The target is a restriction endonuclease domain-containing protein from unclassified bacteria.

Target sequence: MRLVRAARSQYAASGYTRIFADLPGERPPRSLHLPGFSPSRPDLTGRDPANRLLVVEVETCDTLDLEETARQWQLFRAYADNCGGEFHLVVPEECRDRATEILDRLSLRVDRLLSFPLAEA

Starting nanobody, numbered sequentially along the chain: QVQLQESGGGLVQAGGSLRLSCAASGTLFENYVFGWYRQAPGKEREFVAAILRNGITNYADSVKGRFTISRDNAKNTVYLQMNSLKPEDTAVYYCAVFRDDIDSGSVEEYWGQGTQVTVSS

Modelled complex:
């Protein structure tokens, strides 16, 4: 939750618009659908200044190795590619290297890997 | 509205090949994701293959290496080349088109009537 808020604030400050975020009191992103994938909801979506779609998934260090997480990343990468948009991954700074290792193992490209220090709840 | 018509089904011996065609009408062909699904008697409809707007393809594990999906935007037609056919491939094959419009929140889904493929041993 705090990482979603941190990412949202950074994207808003960078000129992204139509930001939907999975945060209390906000409109969450809708589920994304693509043939051959189970539908899934990203943590944040938006549009860059050129109106390209942004899809963002935020993880905790505990979720990085889950099979469902890998399935979500594959869907979001494919969806972004299908729309000419970008897929960004946001992780806690302490597990950034592990996220990179998992992406390499999956042969999965992200357009940005963002990391933030874990903030206290 | 999109109208879809499959053709190219029939009876073939195991190890043989068939090429299915799906003609689309009534909309902008290049804006949709196309898929092939199949349904054997007494079983649920299952995903076979998809081709994204950018040409990236996705296949079910059971057909990888044997089936190839392609699209011809000039003819508004999608193809499924099926090689090395097995009796287990016997099913009604359906062409489908999908559009997930993240801005409007609508998911468009149109299906053809199906074409029978029977693979004899």
């Amino acid at each position: 939750m705090r990482l979603v808020r941190a990412a949202r604030s950074q994207y808003a400050a960078s000129g992204y618009t139509r930001i939907f975020a999975d945060l209390p009191g906000e409109r969450p992103p809708r589920s994304l659908h693509l043939p051959g994938f189970s539908p899934s909801r990203p943590d944040l979506t938006g549009r860059d200044p050129a109106n390209r779609l942004l899809v963002v998934e935020v993880e905790t260090c505990d979720t990085l190795d889950l099979e469902e997480t890998a399935r979500q990343w594959q869907l979001f990468r494919a969806y972004a590619d299908n729309c000419g948009g970008e897929f960004h991954l946001v992780v806690p700074e302490e597990c950034r290297d592990r996220a990179t290792e998992i992406l390499d193992r999956l042969s999965l490209r992200v357009d940005r890997l963002l990391s933030f220090p874990l903030a206290e709840a | 509205q999109v109208q879809l018509q499959e053709s190219g089904g029939g009876l073939v011996q195991a190890g043989g090949s068939l090429r299915l065609s799906c003609a689309a009408s009534g909309t902008l062909f290049e804006n949709y994701v196309f898929g092939w699904y199949r349904q054997a008697p007494g079983k649920e409809r299952e995903f076979v293959a998809a081709i994204l707007r950018n040409g990236i393809t996705n296949y079910a594990d059971s057909v990888k290496g044997r089936f190839t999906i392609s699209r011809d935007n000039a003819k508004n037609t999608v193809y499924l080349q099926m090689n090395s056919l097995k009796p287990e491939d016997t099913a009604v094959y359906y062409c489908a088109v999908f559009r997930d419009d993240i801005d409007s929140g609508s998911v468009e889904e149109y299906w053809g009537q199906g074409t029978q493929v029977t693979v004899s041993s």

All structures and binding effects described here are computed, and experiments would be needed to confirm them.

The first mutant, I102Y in CDR3, comes out level with the starting design in the prediction. Ile102 rests against the target's Leu32, Thr45 and Leu53. Tyrosine keeps these contacts and adds hydrogen bonds to Thr45 and Arg30, but the binder's Asp103 loses its salt bridge to target Arg18. The gains and the loss may cancel, and the starting sequence remains the working design.

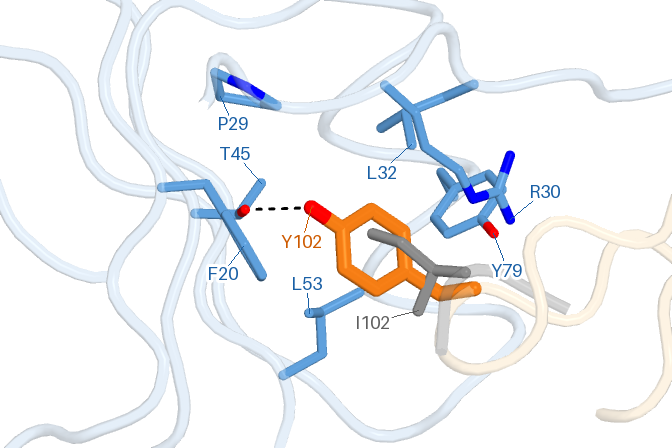
I102Y near target Arg30, Leu32, Thr45 and Leu53, with the old side chain in gray, the new one in orange and target residues in blue. Only one of the repeated predictions is pictured each time, with dashes for its possible hydrogen bonds; the text follows the consensus of the predictions, so the two can differ.

Combining R53L, N58D and I102N puts the design far behind in the prediction. Originally, binder Arg53 meets target Asn82, Asn58 grazes the target's Pro35 to Phe37 stretch, and Ile102 covers a largely nonpolar patch. The mutant cannot be placed reliably on the target, so there are no new contacts to interpret and no single replacement to blame.

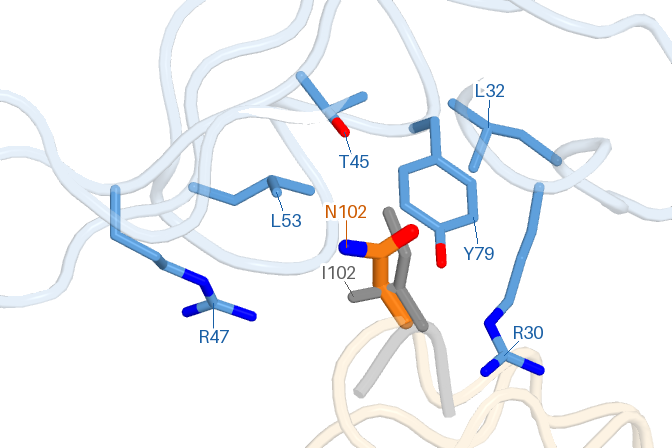
I102N with target Arg30, Leu32, Thr45 and Leu53.

With I56G in CDR2, the design comes out ahead in the prediction. Ile56 lies against target Asp81, whereas glycine makes no lasting contact. Removing a greasy side chain from beside a carboxylate may help, as may a more flexible backbone, but the contacts alone do not explain the gain. Gly56 enters the working design.

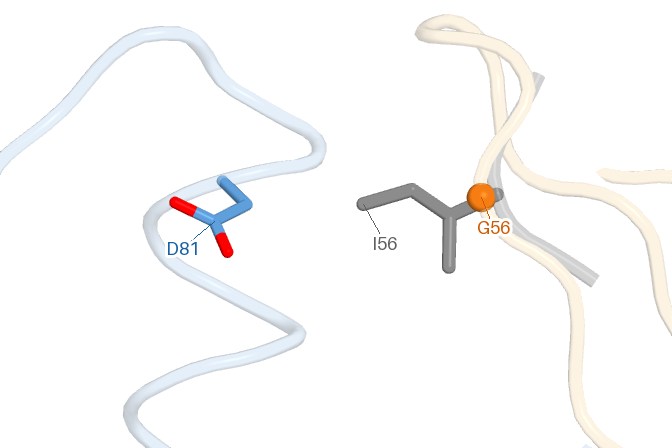
I56G beside target Asp81.

F98Y, in CDR3, falls behind the working design in the prediction. Phe98 sits against target Pro35. Tyrosine keeps that contact, reaches target His33 and hydrogen-bonds to its backbone. The new bond may not repay the cost of taking a hydroxyl out of water, and phenylalanine stays.

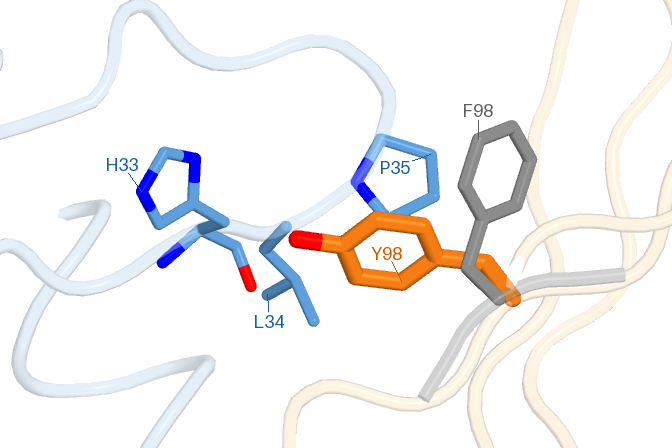
F98Y with target His33, Leu34 and Pro35.

The mutant carrying R53Y, N54G and D103Y lands far behind in the prediction. Binder Tyr53 keeps the backbone hydrogen bond to target Asn82 but loses arginine's packing, and Gly54 gives up a faint contact with Asp81 and Asn82. Tyr103 trades salt bridges to target Arg18 and Arg47 for a hydrogen bond to Arg47 and packing against Arg47 and Leu53. The binder's Asp100 also loses a hydrogen bond to target Tyr79. Any of these losses could contribute.

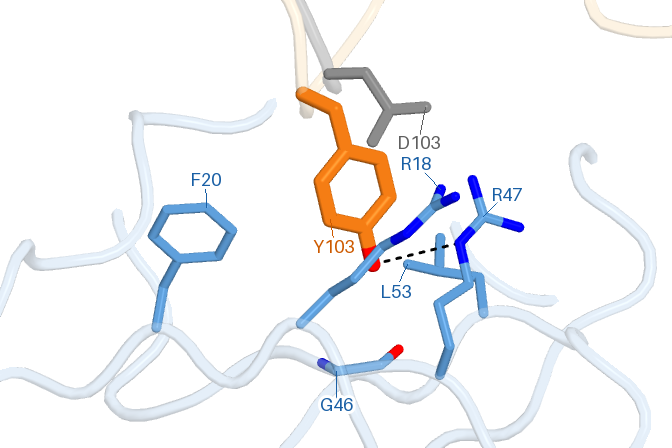
D103Y among target Arg18, Phe20, Arg47 and Leu53.

For V107T in CDR3, the prediction is essentially level. Valine leans on target His33, while the similarly shaped but more polar threonine only brushes it. This contact seems to tolerate some loosening, and the working design keeps valine.

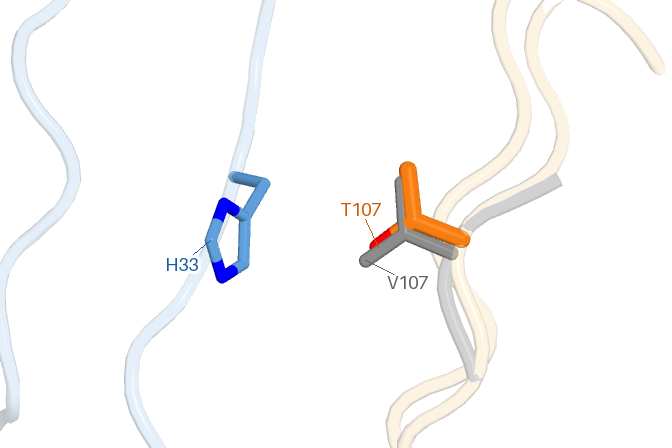
V107T next to target His33.

On its own, I102N comes out behind in the prediction. In the working design, isoleucine touches the target's Leu32 and Leu53. Asparagine holds on to Leu53 and forms hydrogen bonds with target Arg30, but lets go of Leu32. Polar bonds appear to be a poor exchange for covering both leucines.

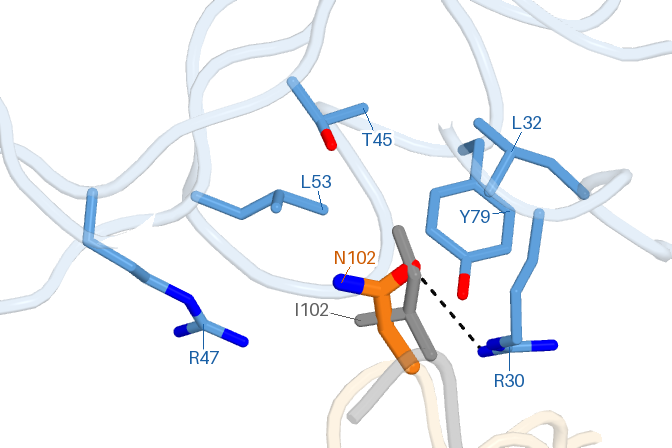
I102N with target Arg30, Leu32 and Leu53.

The longer amide of I102Q also ends up behind in the prediction. Glutamine retains target Leu32 but loses Leu53. Each amide misses one of the leucines, while tyrosine reached both and held level, which suggests that this position needs enough hydrophobic surface to span the pair.

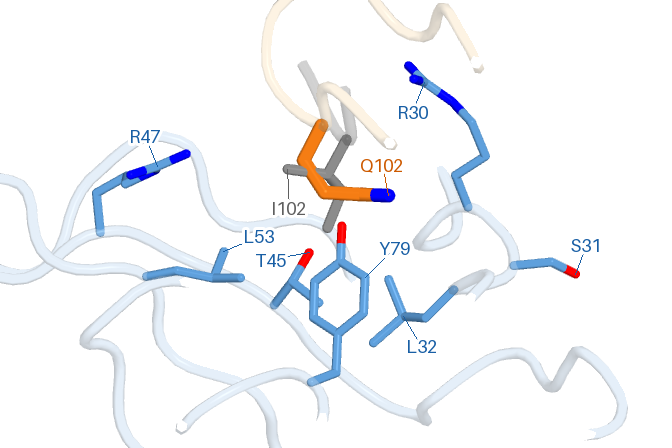
I102Q with target Leu32, Thr45 and Leu53.

V33L, in CDR1, leaves the design behind in the prediction. The binder's Val33 touches target Pro35. Leucine adds contact with target Leu34, and the binder's Ala50 now meets Pro35 too. The extra contacts do not account for the setback, though the larger side chain may crowd the site.

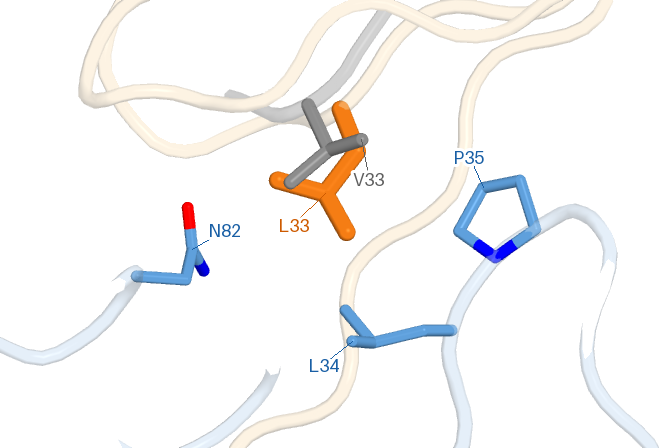
V33L near target Leu34, Pro35 and Asn82.

The prediction puts D103A behind the working design. Asp103 pairs with the target's Arg18 and Arg47, and alanine has no steady partner there. The likely cost is the loss of a negative charge facing this basic patch.

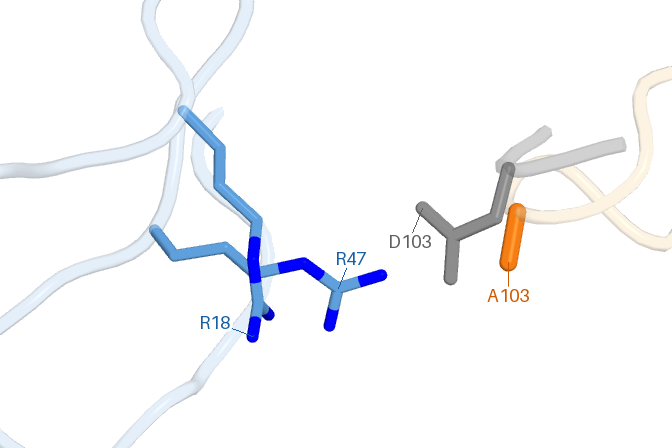
D103A opposite target Arg18 and Arg47.

D103Y alone comes out behind in the prediction as well. In place of the salt bridges, the ring lies against target Arg18, Phe20, Arg47 and Leu53, with hydrogen bonds to Arg47 and the Gly46 backbone. Since both a small and a large neutral residue fall short of aspartate, charge seems to matter more here than contact area.

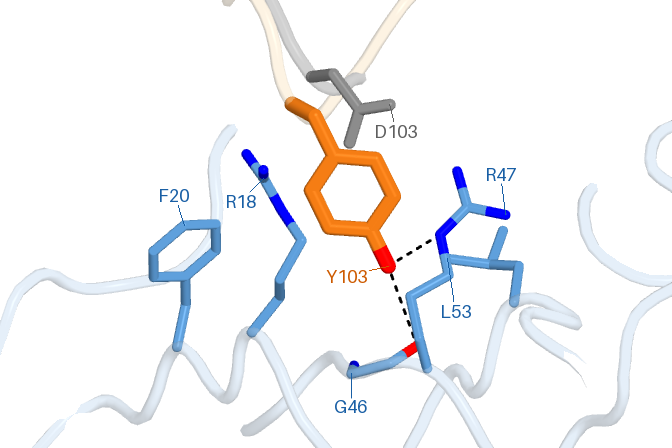
D103Y with target Arg18, Phe20, Gly46, Arg47 and Leu53.

N54Y, in CDR2, finishes about even with the working design in the prediction. Asn54 only skims target Asp81 and Asn82, while tyrosine settles against Asn82, Cys83 and Gly84. Covering more surface at this helix end apparently adds little, and asparagine is retained.

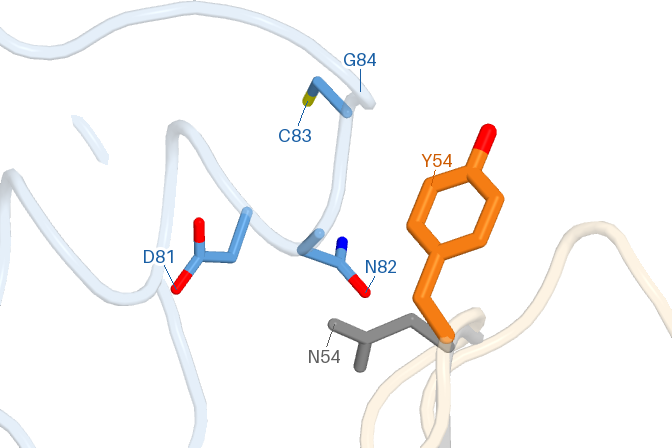
N54Y beside target Asp81, Asn82, Cys83 and Gly84.

Together, V33N, N54R and V107E come out level in the prediction. Binder Asn33 keeps valine's contact with target Pro35 and adds a hydrogen bond to Asn82. Arg54 replaces a faint contact with hydrogen bonds to the target's Asp81 backbone and Asn82, and Glu107 stays against target His33 while also hydrogen-bonding to it. The new bonds may merely replace bonds to water, or the replacements may offset one another. None is carried forward.

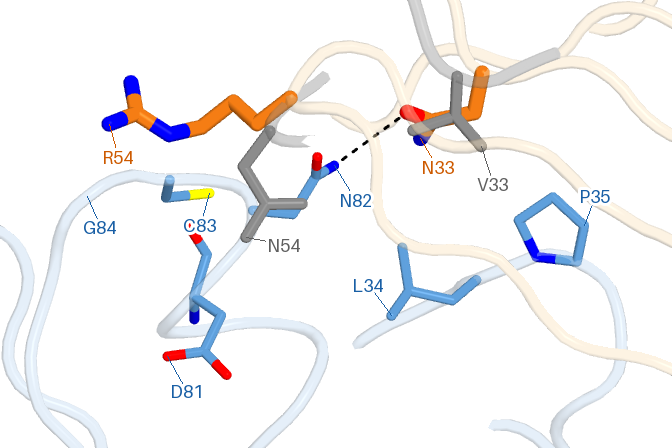
N54R and V33N with target Pro35, Asp81, Asn82 and Cys83.

N58Y, in CDR2, comes out far ahead in the prediction. Asn58 hardly reaches the target's Pro35, Gly36 and Phe37. Tyrosine presses against Pro35 and Phe37 and hydrogen-bonds to the Pro35 backbone. The binder's Tyr37 and Ala50 also close in on Pro35, with Tyr37 bonding to the Gly36 backbone. Aromatic rings pair well with proline and phenylalanine, so the gain plausibly comes from enclosing this loop more fully. Tyr58 joins the working design.

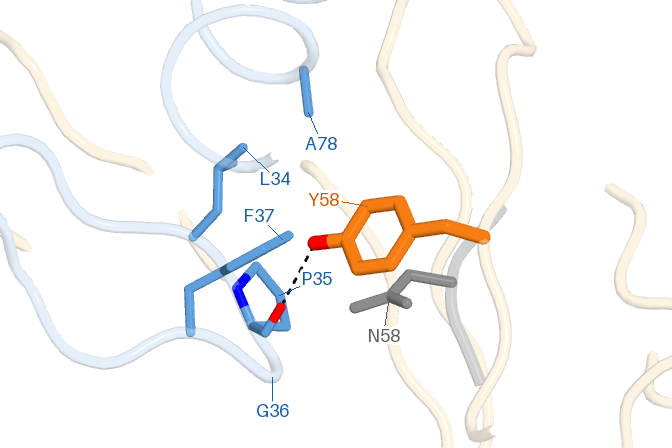
N58Y with target Pro35, Gly36 and Phe37.

The combination of F34L, T57A and V107I moves ahead in the prediction. Binder positions 34 in CDR1 and 57 in CDR2 make no steady target contact before or after, and Ile107 rests on target His33 as valine did. A closer fit or an indirect effect on the loops is possible, but the contacts do not reveal the cause. All three replacements pass into the working design, with no way to divide the credit.

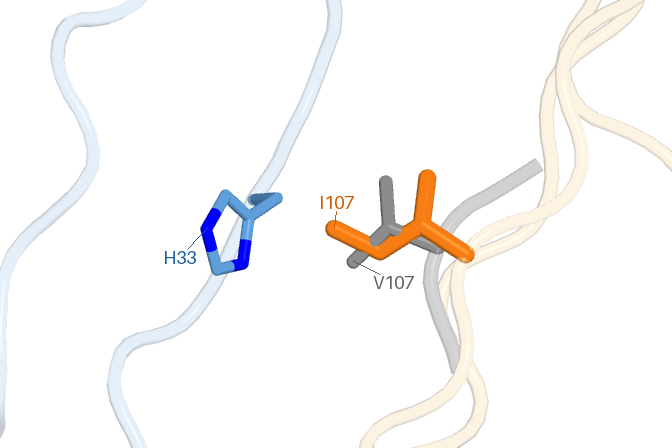
V107I against target His33.

With V33L, R53A and I102P, the design drops far behind in the prediction. Binder Leu33 reaches beyond target Pro35 to Leu34 and Asn82, while the binder's Leu52 loses its contact with Leu34. Ala53 preserves arginine's backbone bond and packing with Asn82. Pro102 keeps target Leu53 and meets Tyr79, but loses Leu32 and the backbone hydrogen bond to Arg30, a kind of bond that proline cannot donate. Crowding at binder position 33 and incomplete cover of the leucines would fit earlier mutants, although neither is isolated here.

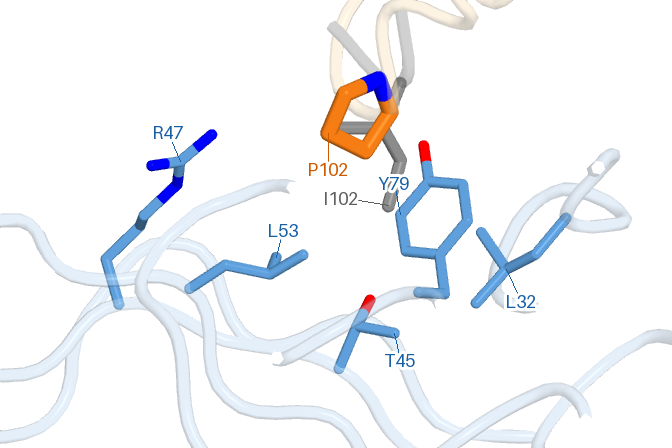
I102P with target Leu32, Leu53 and Tyr79.

The best design overall carries F34L, I56G, T57A, N58Y and V107I. It comes out far ahead of the start in the prediction, with a confidently modelled interface.

Final sequence: QVQLQESGGGLVQAGGSLRLSCAASGTLFENYVLGWYRQAPGKEREFVAAILRNGGAYYADSVKGRFTISRDNAKNTVYLQMNSLKPEDTAVYYCAVFRDDIDSGSIEEYWGQGTQVTVSS

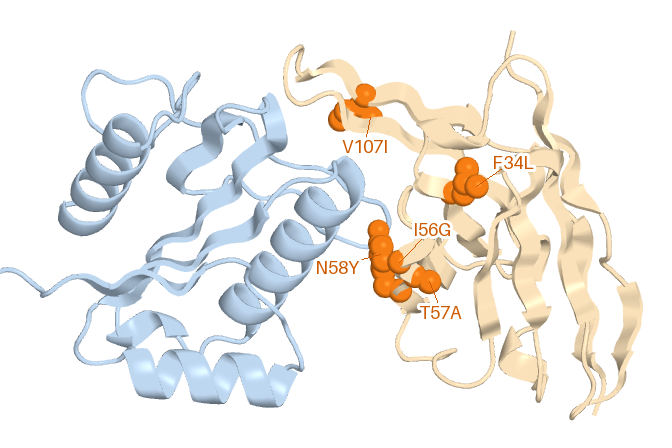
The final complex, with the target in pale blue, the binder in pale orange and side chains that differ from the start as orange spheres.

The predictions favor a binder that surrounds the target's His33 to Phe37 loop, especially Pro35, with aromatic and compact nonpolar side chains. On the binder, Tyr58 gives the clearest gain, alongside Val33, Tyr37, Phe47, Ala50 and Phe98. In CDR3, the preference is for a negative charge at 103 facing target Arg18 and Arg47, and a hydrophobic residue at 102 spanning target Leu32 and Leu53. Binder Asp100 bonds to target His33 and Tyr79, while Leu52 and Arg53 meet the helix around Asn82, though none of these three is tested alone.

Glycine is favored over isoleucine at binder position 56, and positions 54 and 107 appear tolerant. The predictions argue against leucine at binder position 33, tyrosine at 98, amides at 102 and neutral residues at 103, even where these bring extra hydrogen bonds or contact area.